A binder for this site had to cover exposed, water-avoiding side chains while also satisfying the polar and charged groups around them. The target was an arsenate reductase family protein from Zobellia, possibly a single domain of it, and the site was a stretch of helix and loop where phenylalanine, proline and leucines lay among serine, glutamine and lysines.

The target sequence was: MPELATSEYEIILYYNPSRASAEKTLAYAIGEGLPVRDVDILKNIFTGTQLEELAERLSVTLEGLVNKEHPDFPSQFNDANLSDNDWIKLLRKSPKYIKEPIAIRGHKSIFVETPSDLSRL

The starting binder, a nanobody, was: QVQLVEYGGGSVQAGGYLRLSCVASGSISSIEVFGWYRQAPGKERELVASILGEDITVYADSVKGRFTISRDNAKNTVYLQMNSLKPEDTAVYYCAAQREGSSEPDYWGQGTQVTVSS

Predicted structure:
Amino acid sequence: MPELATSEYEIILYYNPSRASAEKTLAYAIGEGLPVRDVDILKNIFTGTQLEELAERLSVTLEGLVNKEHPDFPSQFNDANLSDNDWIKLLRKSPKYIKEPIAIRGHKSIFVETPSDLSRL
Amino acid sequence: QVQLVEYGGGSVQAGGYLRLSCVASGSISSIEVFGWYRQAPGKERELVASILGEDITVYADSVKGRFTISRDNAKNTVYLQMNSLKPEDTAVYYCAAQREGSSEPDYWGQGTQVTVSS
């Protein structure tokens, strides 16, 4: 069973490096001296099992991992009632639609909505 | 550029069936989403069905269980199987294609008329 990497010490930050939110989050971590290990989600594609683990950790459905507000997200699928497997296929094919950043430390997992959220880990 | 050509429209009685085909040509390697839309006289064009990749599909509520979108990548063709047709399905049906990274269709076919008589 492939598992997400975790650390009781380091914050594992899953991010899309082309998004401004990721840059602000990393800058906050550096400025605060937080121990962060960043993972580019476009180069490190989650497996289906890892996506299921993410959803469980974040207390959302697989659909809840999808950033439907992404400007490139195909609008026909905004209200689609897809199966979990279909959401997994979509996110593995197009990881840019994953809600990010996601931060994990030990058993705590959060969506990073503002950079200061990292201080809660 | 991408060209889309629809085939298979026509007139049928209510309860009948038709299969529409959309043949795509040109720079199609970047196309991620294909769809079928329809427009009845005096109405806005509406989504009928879309397919993302090879098998991720969505349907308008009005056609669920009756229509099926599918794709044959070897032939660069998208199909719409329309069963249990109703007079309200009467419309011009358009094929549309959408590049990866676009939220809306980029390319449209010329349309094919489907007429369902009671």
């Amino acid at each position: 069973m492939p598992e997400l990497a975790t650390s009781e010490y380091e914050i594992i930050l899953y991010y899309n490096p082309s998004r401004a939110s990721a840059e602000k989050t990393l800058a906050y971590a550096i400025g605060e001296g937080l121990p962060v290990r960043d993972v580019d989600i476009l180069k490190n594609i989650f497996t289906g099992t890892q996506l299921e683990e993410l959803a469980e950790r974040l207390s959302v459905t697989l659909e809840g991992l999808v950033n439907k507000e992404h400007p490139d997200f195909p609008s026909q699928f905004n209200d689609a009632n897809l199966s979990d497997n279909d959401w997994i296929k979509l996110l593995r094919k197009s990881p840019k639609y994953i809600k990010e950043p996601i931060a994990i430390r030990g058993h705590k997992s959060i969506f990073v909505e503002t950079p200061s959220d990292l201080s809660r880990l | 550029q991408v060209q889309l050509v629809e085939y298979g429209g026509g007139s049928v009685q209510a309860g009948g069936y038709l299969r529409l085909s959309c043949v795509a040509s040109g720079s199609i390697s970047s196309i991620e989403v294909f769809g079928w839309y329809r427009q009845a006289p005096g109405k806005e064009r509406e989504l009928v069905a879309s397919i993302l990749g090879e098998d991720i599909t969505v349907y308008a509520d009005s056609v669920k269980g009756r229509f099926t979108i599918s794709r044959d990548n070897a032939k660069n063709t998208v199909y719409l199987q329309m069963n249990s047709l109703k007079p309200e399905d009467t419309a011009v049906y358009y094929c549309a294609a959408q590049r990866e990274g676009s939220s809306e269709p980029d390319y449209w076919g010329q349309g094919t008329q489907v007429t369902v008589s009671s």

Numbering ran sequentially along each chain and followed no antibody scheme. Every structure here was computed, and the effect of each mutation was inferred from a model's assessment of the interface, with nothing measured.

In the starting complex, the binder's CDR2 loop lay over the target's Phe77 and reached Ala80, Leu82, Lys89 and Leu90. CDR1 touched target Pro74, while CDR3 and the framework hydrogen bonded to target Ser75 and Gln76. Each variant was built on, and compared with, the best design up to that point, called the parent sequence.

Leu52Asp, in the binder's CDR2, made the modelled interaction much weaker. Leucine had packed against the target's Phe77, and with aspartate the model found no reliable placement for the nanobody. A carboxylate is costly to strip of water, and an aromatic face probably offered it little in return. The parent sequence was retained.

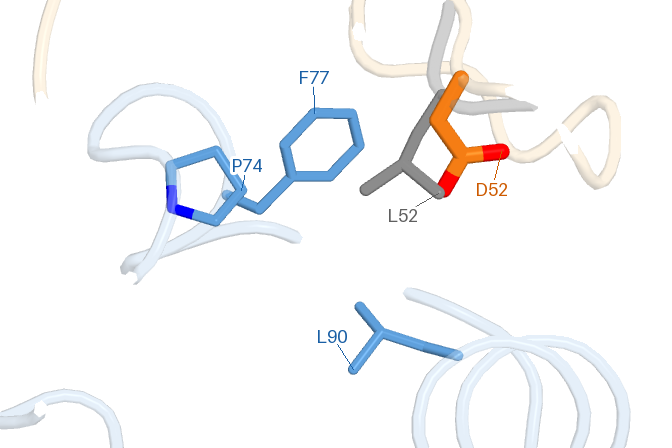
Leu52Asp, laid onto the earlier pose beside target Pro74, Phe77 and Leu90, with the old side chain gray, the new one orange and target residues blue. Throughout, dashed lines are the polar contacts of just the one model drawn; only those that persist from model to model count as bonds in the text.

Val58Ala in CDR2 and Ser103Lys in CDR3 were together predicted to be harmless, though no improvement. Ala58 still touched target Phe77 but no longer reached Ala80, and the binder's Ile56 lost contact with Phe77. Lys103 preserved the backbone hydrogen bonding to target Ser75, and added packing against Pro71 and hydrogen bonds to the backbone of His70 and Phe73. Gains and losses may have cancelled, or neither may have mattered much. The pair was not adopted.

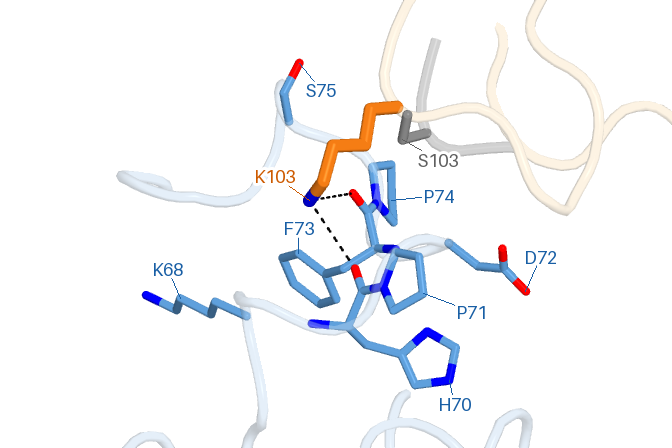
Ser103Lys beside the target segment from His70 to Ser75.

Val33Phe in CDR1, combined with Ser102Lys in CDR3, was computed to be unfavorable. Val33 had rested on target Pro74, whereas Ser102 had only grazed Asp72. Lysine might in principle pair with that aspartate, but the variant had no dependable binding geometry to inspect. This comparison could not separate the two mutations, and both were dropped.

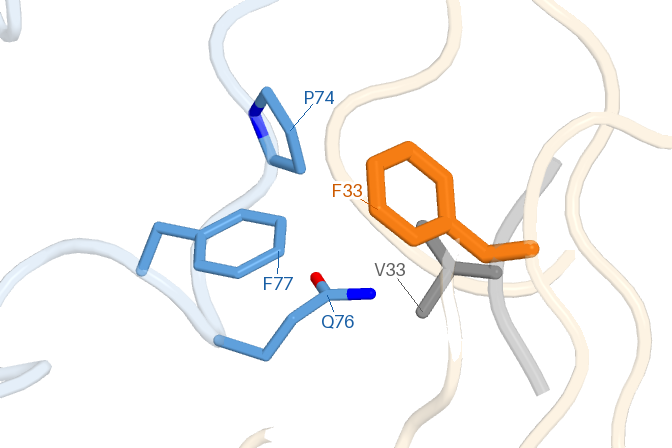
Val33Phe near target Pro74, Gln76 and Phe77.

Ser50Gln, in CDR2, was predicted to impair binding severely. The small serine had nestled against target Gln76 and Phe77, and the glutamine variant could not be placed with confidence. Both residues are polar and neutral, so the likelier difficulty was finding room for a longer side chain. Serine stayed.

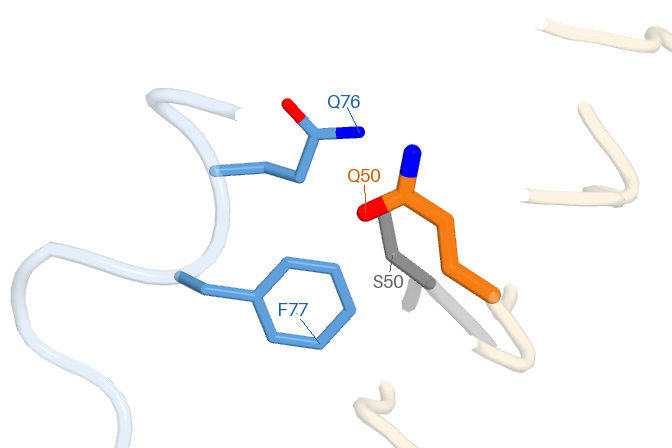
Ser50Gln next to target Gln76 and Phe77.

With Val33Phe alone, the modelled interaction got weaker. Valine's packing against target Pro74 gave way to an uncertain complex, showing that this mutation was damaging without Ser102Lys. Aromatic rings often stack well on proline, but this position apparently lacked the space for one. The mutation was discarded.

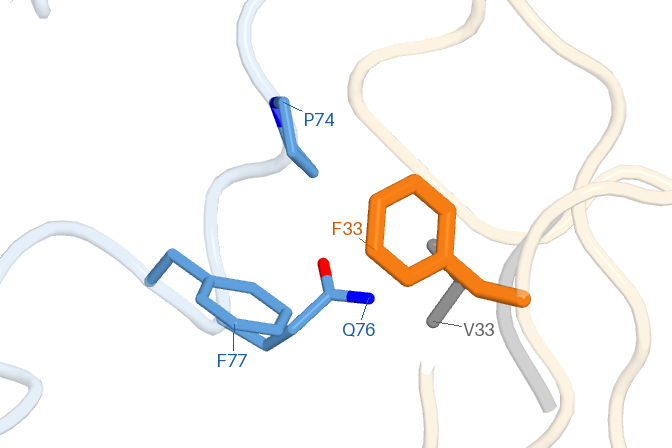
Val33Phe on its own, with target Pro74, Gln76 and Phe77.

Ile56Tyr, in CDR2, was predicted to be very harmful. Isoleucine had fitted among target Phe77, Leu82, Lys89 and Leu90, a largely nonpolar setting once the lysine's hydrocarbon stem is considered. Tyrosine left no convincing complex, perhaps because its long, rigid ring and hydroxyl could not substitute for a compact aliphatic group. The parent sequence stood.

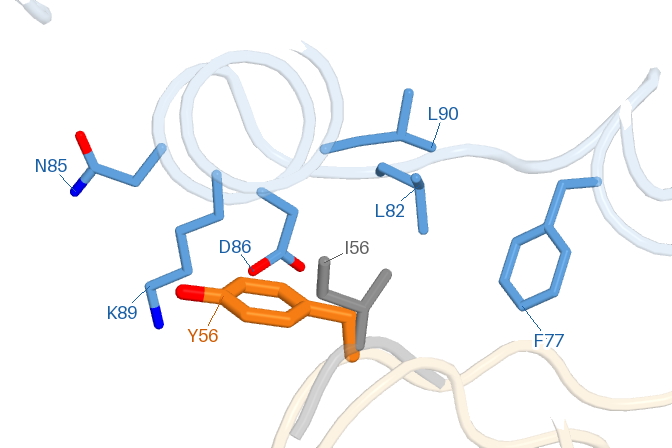
Ile56Tyr laid onto the earlier pose among target Phe77, Leu82, Lys89 and Leu90.

Pairing Leu52Gly with Gln98Ser in CDR3 greatly weakened the modelled interaction. Leu52 had covered part of target Phe77, and Gln98 had hydrogen bonded to target Gln76. With both shortened, the nanobody's position became uncertain. Removing the leucine's nonpolar surface was a plausible cause, but serine's effect was not isolated. Neither mutation was kept.

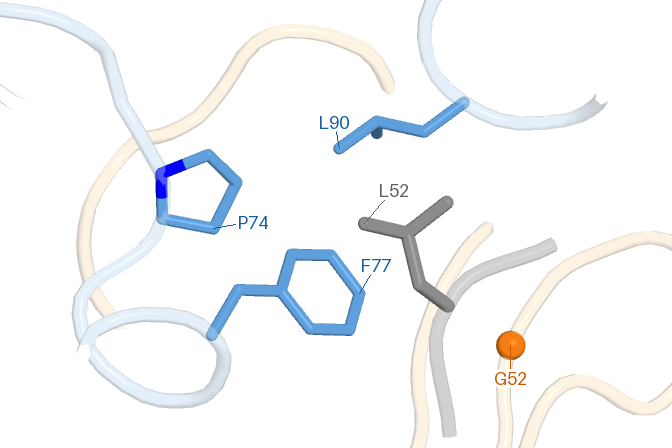
Leu52Gly near target Pro74, Phe77 and Leu90.

Glu32Pro in CDR1 with Ile51Arg in CDR2 was computed to be highly unfavorable. Glu32 had only brushed target Lys93, and Ile51 had scarcely met Phe77, so lost contacts did little to explain why no trustworthy complex emerged. Proline restricts the backbone, and residue 51 commonly points into a nanobody's core, so either mutation might have disturbed the loops. Both were set aside.

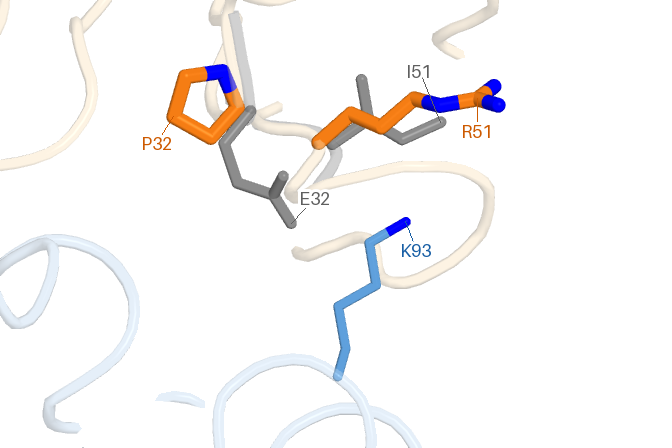
Glu32Pro and Ile51Arg, with target Lys93.

Ser50Met, together with Ser102His, was predicted to impair binding sharply. Ser50 had sat against target Gln76 and Phe77, with Ser102 at the margin near Asp72, and the variant had no well-defined placement. Methionine could have met the same crowding proposed for glutamine, although histidine may have contributed. The parent sequence was unchanged.

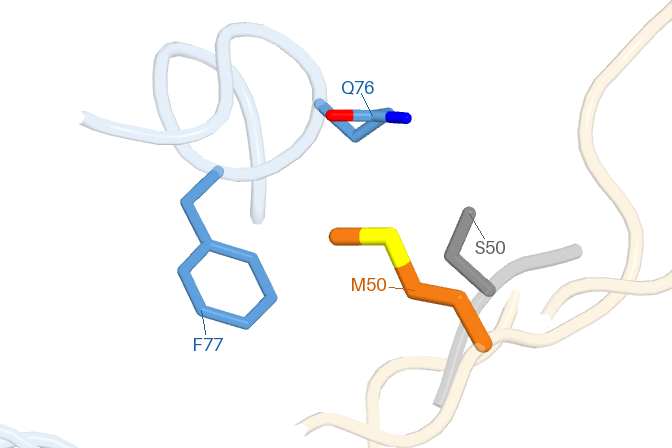
Ser50Met beside target Gln76 and Phe77.

Ile56Asn made the modelled interaction weaker. The contacts with target Phe77, Leu82, Lys89 and Leu90 could no longer be assigned, because the complex became uncertain. Asparagine is not much different from isoleucine in size, which suggested that its polar amide was the mismatch in these greasy surroundings. Isoleucine remained.

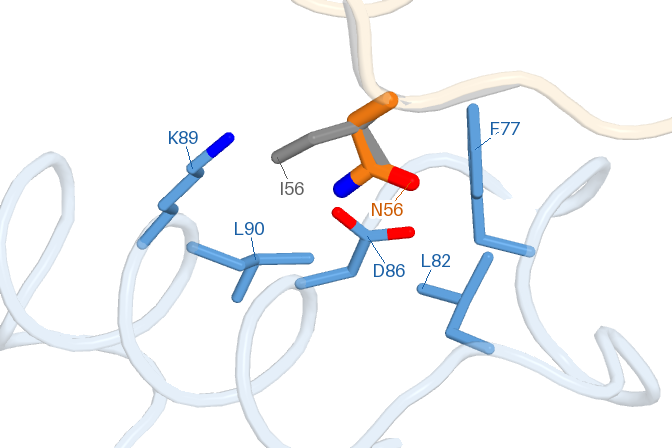
Ile56Asn laid onto the earlier pose, with target Phe77, Leu82, Lys89 and Leu90.

Gln98Thr, in CDR3, was predicted to improve binding greatly. Both glutamine and threonine hydrogen bonded to target Gln76, so the contact itself did not explain the gain. A shorter, branched side chain has less freedom to lose on binding and may have made that bond at lower cost. This variant became the parent sequence. In its model, the binder's Val33 also reached target Phe77 and Leu52 reached Lys93, while Ile56 no longer packed against Phe77.

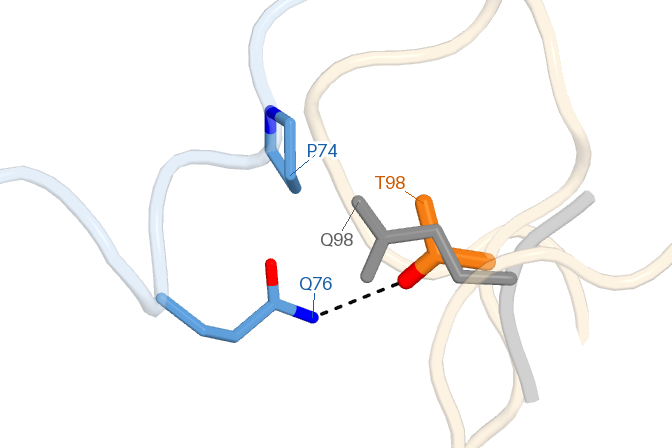
Gln98Thr with target Pro74 and Gln76.

Glu54Asp, in CDR2, left the modelled interaction essentially unchanged. Neither residue made a persistent contact with the target, and shortening the side chain while preserving its charge presumably altered little. The mutation was not carried forward.

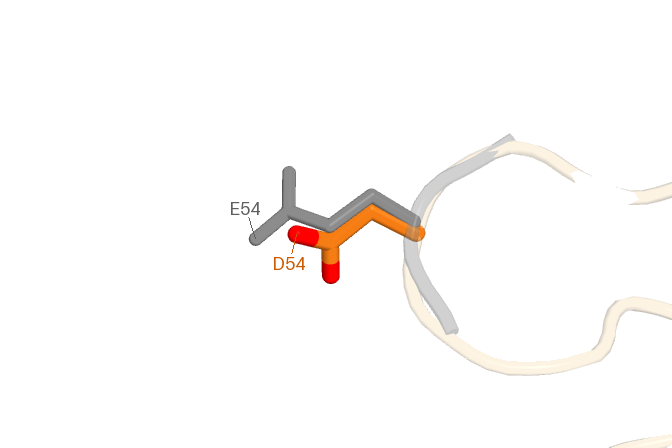
Glu54Asp, with no target residue close enough to be drawn.

Ile56Val was predicted to be harmless. Isoleucine had packed against target Leu82, Lys89 and Leu90, whereas valine touched Phe77 and Lys89. Meanwhile the binder's Leu52 picked up Leu90, and its Asp55 packed against Lys89. Unlike tyrosine or asparagine, valine preserved the branched aliphatic character, and its neighbors seemed to make up for the missing carbon. With no clear gain, Ile56 was retained.

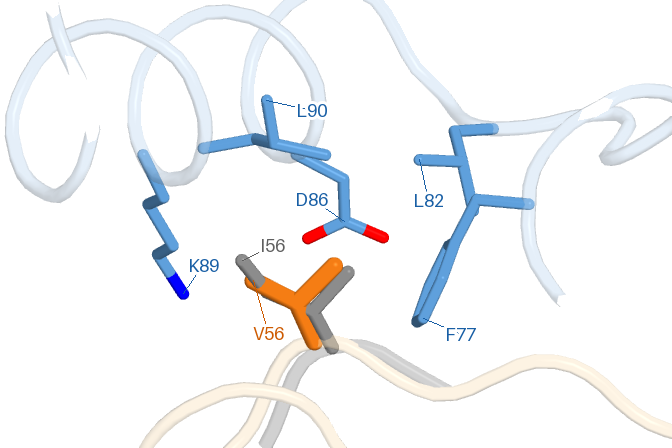
Ile56Val among target Phe77, Leu82, Lys89 and Leu90.

Val33Tyr combined with Ser50Thr was computed to be strongly unfavorable. Val33 had packed against target Pro74 and Phe77, and Ser50 against Gln76 and Phe77. Enlarging both left the nanobody without a credible placement, possibly by crowding Phe77. Tyrosine echoed the earlier phenylalanine result, but whether threonine alone would fit remained unknown. The pair was rejected.

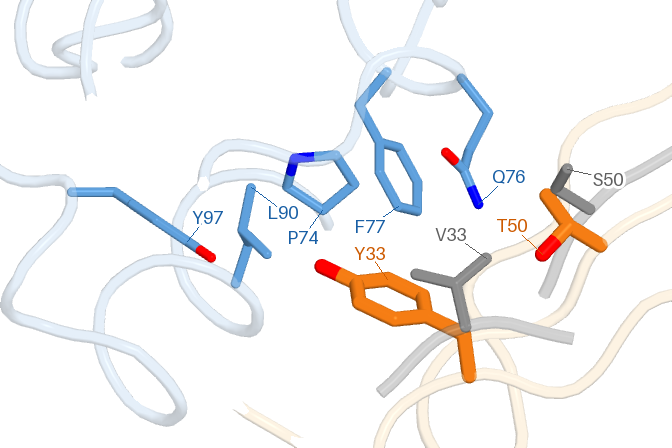
Val33Tyr and Ser50Thr around target Pro74, Gln76 and Phe77.

The modelled interaction became far weaker with Leu52Glu and Ser103Tyr. Leu52 had lain against target Phe77 and Lys93, and Ser103 had hydrogen bonded through its backbone to Ser75. No reliable complex remained. Glutamate beside Phe77 recalled the aspartate variant and was a reasonable suspect despite the nearby lysine, though tyrosine's share could not be determined. Neither mutation was adopted.

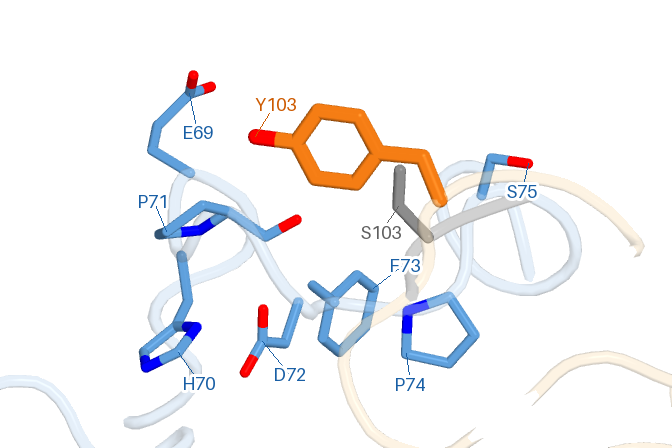
Ser103Tyr laid onto the earlier pose, along target residues Glu69 to Ser75.

Gly101Ser and Pro105Ala, both in CDR3, made the modelled interaction stronger. Gly101 had lightly touched target Asp72 and Lys96, and serine merely skimmed Asp72. Pro105 had grazed Gln76, and alanine made no lasting contact. The gains appeared elsewhere, as the binder's Glu32 packed against target Pro74 and the backbone of its Glu100 hydrogen bonded to Lys96. Replacing glycine and proline changes which shapes a loop prefers, so CDR3 may have settled differently, though neither mutation could be credited alone. Both joined Thr98 in the new parent sequence.

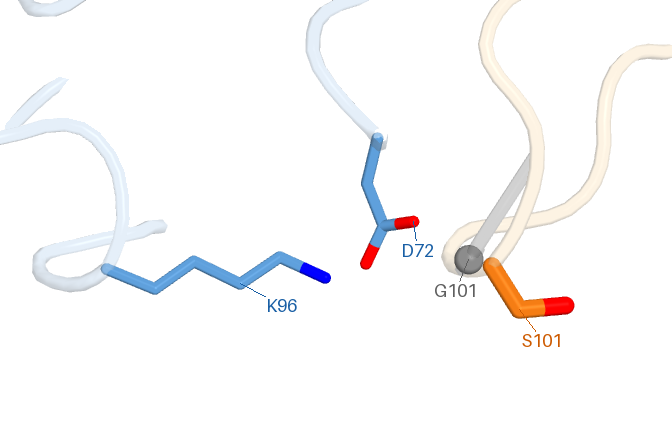
Gly101Ser near target Asp72 and Lys96.

Ser50Asp was predicted to be severely harmful. Serine's snug contact with target Gln76 and Phe77 was again replaced by an uncertain complex. Aspartate added bulk and would have brought a charge against the ring, consistent with a position that had little room to spare. Ser50 was kept.

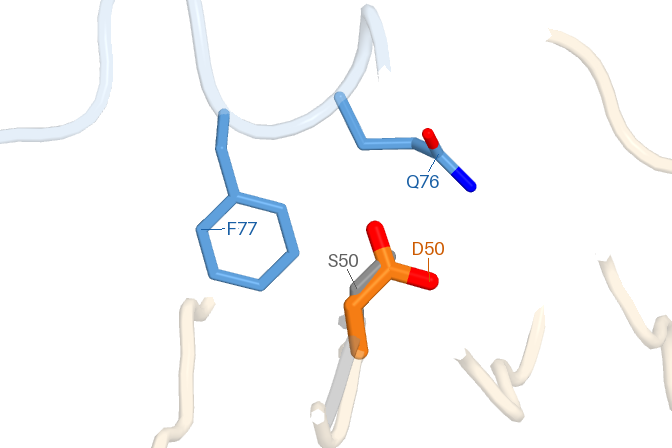
Ser50Asp against target Gln76 and Phe77.

Glu32Ser was computed to be unfavorable. Although marginal at the start, Glu32 by now packed against target Pro74 and Tyr97 and hydrogen bonded to Tyr97. Serine held no steady contact, probably because it was too short to span the gap. The parent sequence kept its glutamate.

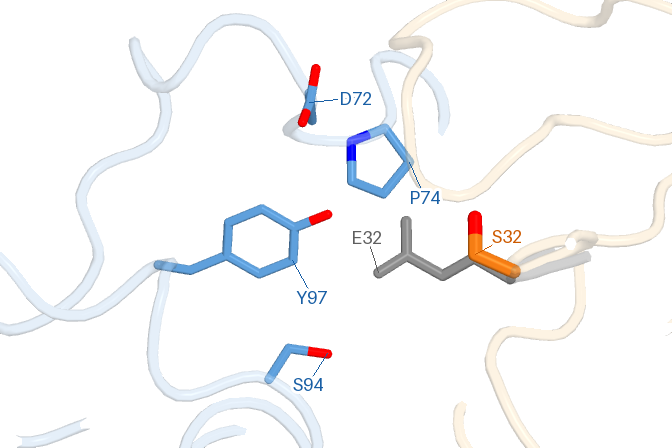
Glu32Ser with target Pro74, Ser94 and Tyr97.

Glu32Tyr, along with Thr57Asn in CDR2, was predicted to impair binding substantially. Tyr32 still packed against target Pro74 and Tyr97 and also reached Lys93 and Ser94, but it hydrogen bonded to Ser94 in place of Tyr97. Residue 57 only brushed target Phe77 and Leu82 before and after, and the binder's Ser103 gained packing against Asp72. The broader contacts did not account for the decline. Losing glutamate's charge or its bond to Tyr97 may have mattered, as may the asparagine. Both mutations were left out.

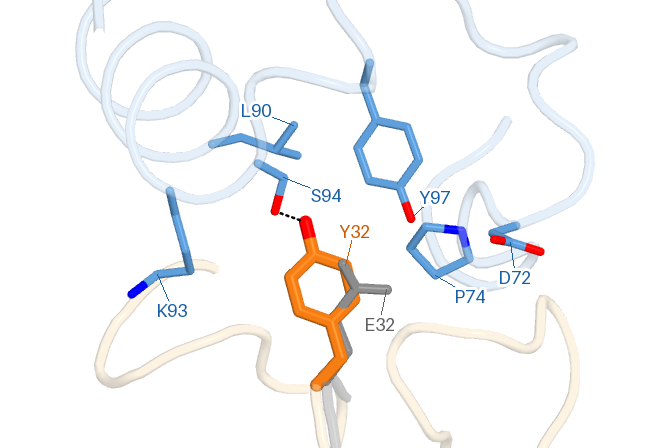
Glu32Tyr among target Pro74, Lys93, Ser94 and Tyr97.

The best design overall carried Gln98Thr, Gly101Ser and Pro105Ala, all in CDR3. Its interface was modelled with confidence, and it was predicted to bind far better than the starting nanobody.

Its sequence was: QVQLVEYGGGSVQAGGYLRLSCVASGSISSIEVFGWYRQAPGKERELVASILGEDITVYADSVKGRFTISRDNAKNTVYLQMNSLKPEDTAVYYCAATRESSSEADYWGQGTQVTVSS

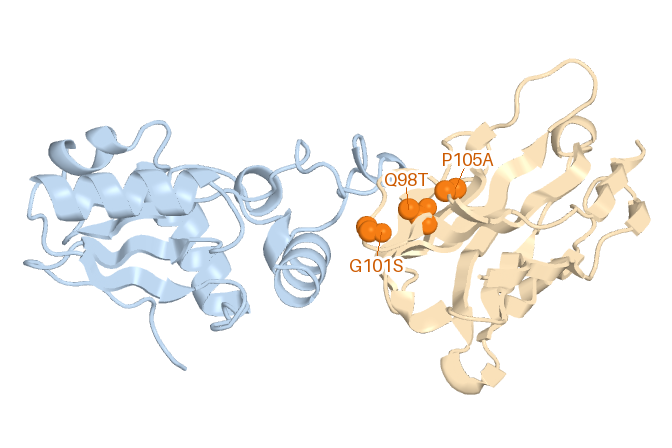
The whole final complex, with the target pale blue, the binder pale orange and side chains that differ from the start shown as orange spheres.

For this target, the predictions favored a close, mostly aliphatic cover over Phe77 and its neighbors. On the binder, that meant valine at 33 against target Pro74 and Phe77, a small serine at 50, leucine at 52, and isoleucine or valine at 56. Val58 extended the cover to target Ala80, although alanine was tolerated there alongside Lys103.

Around that center, the models favored well-placed polar partners. Binder Thr98 and Tyr37 hydrogen bonded to target Gln76, with Leu47 packed alongside, while the Ser103 backbone and Glu104 held target Ser75. Binder Asp55 formed a salt bridge with target Lys89, Glu32 reached Tyr97, and the Glu100 backbone met Lys96. Of these, mutations on their own supported threonine over glutamine at 98 and glutamate over serine at 32, and Ser101 and Ala105 were favored as a pair.

The predictions argued against aromatic bulk at binder positions 33 and 56, larger or charged residues at 50, an acid at 52, a polar amide at 56, and shortening Glu32 to serine. They favored keeping the compact fit around target Phe77 intact and refining the CDR3 loop beside it.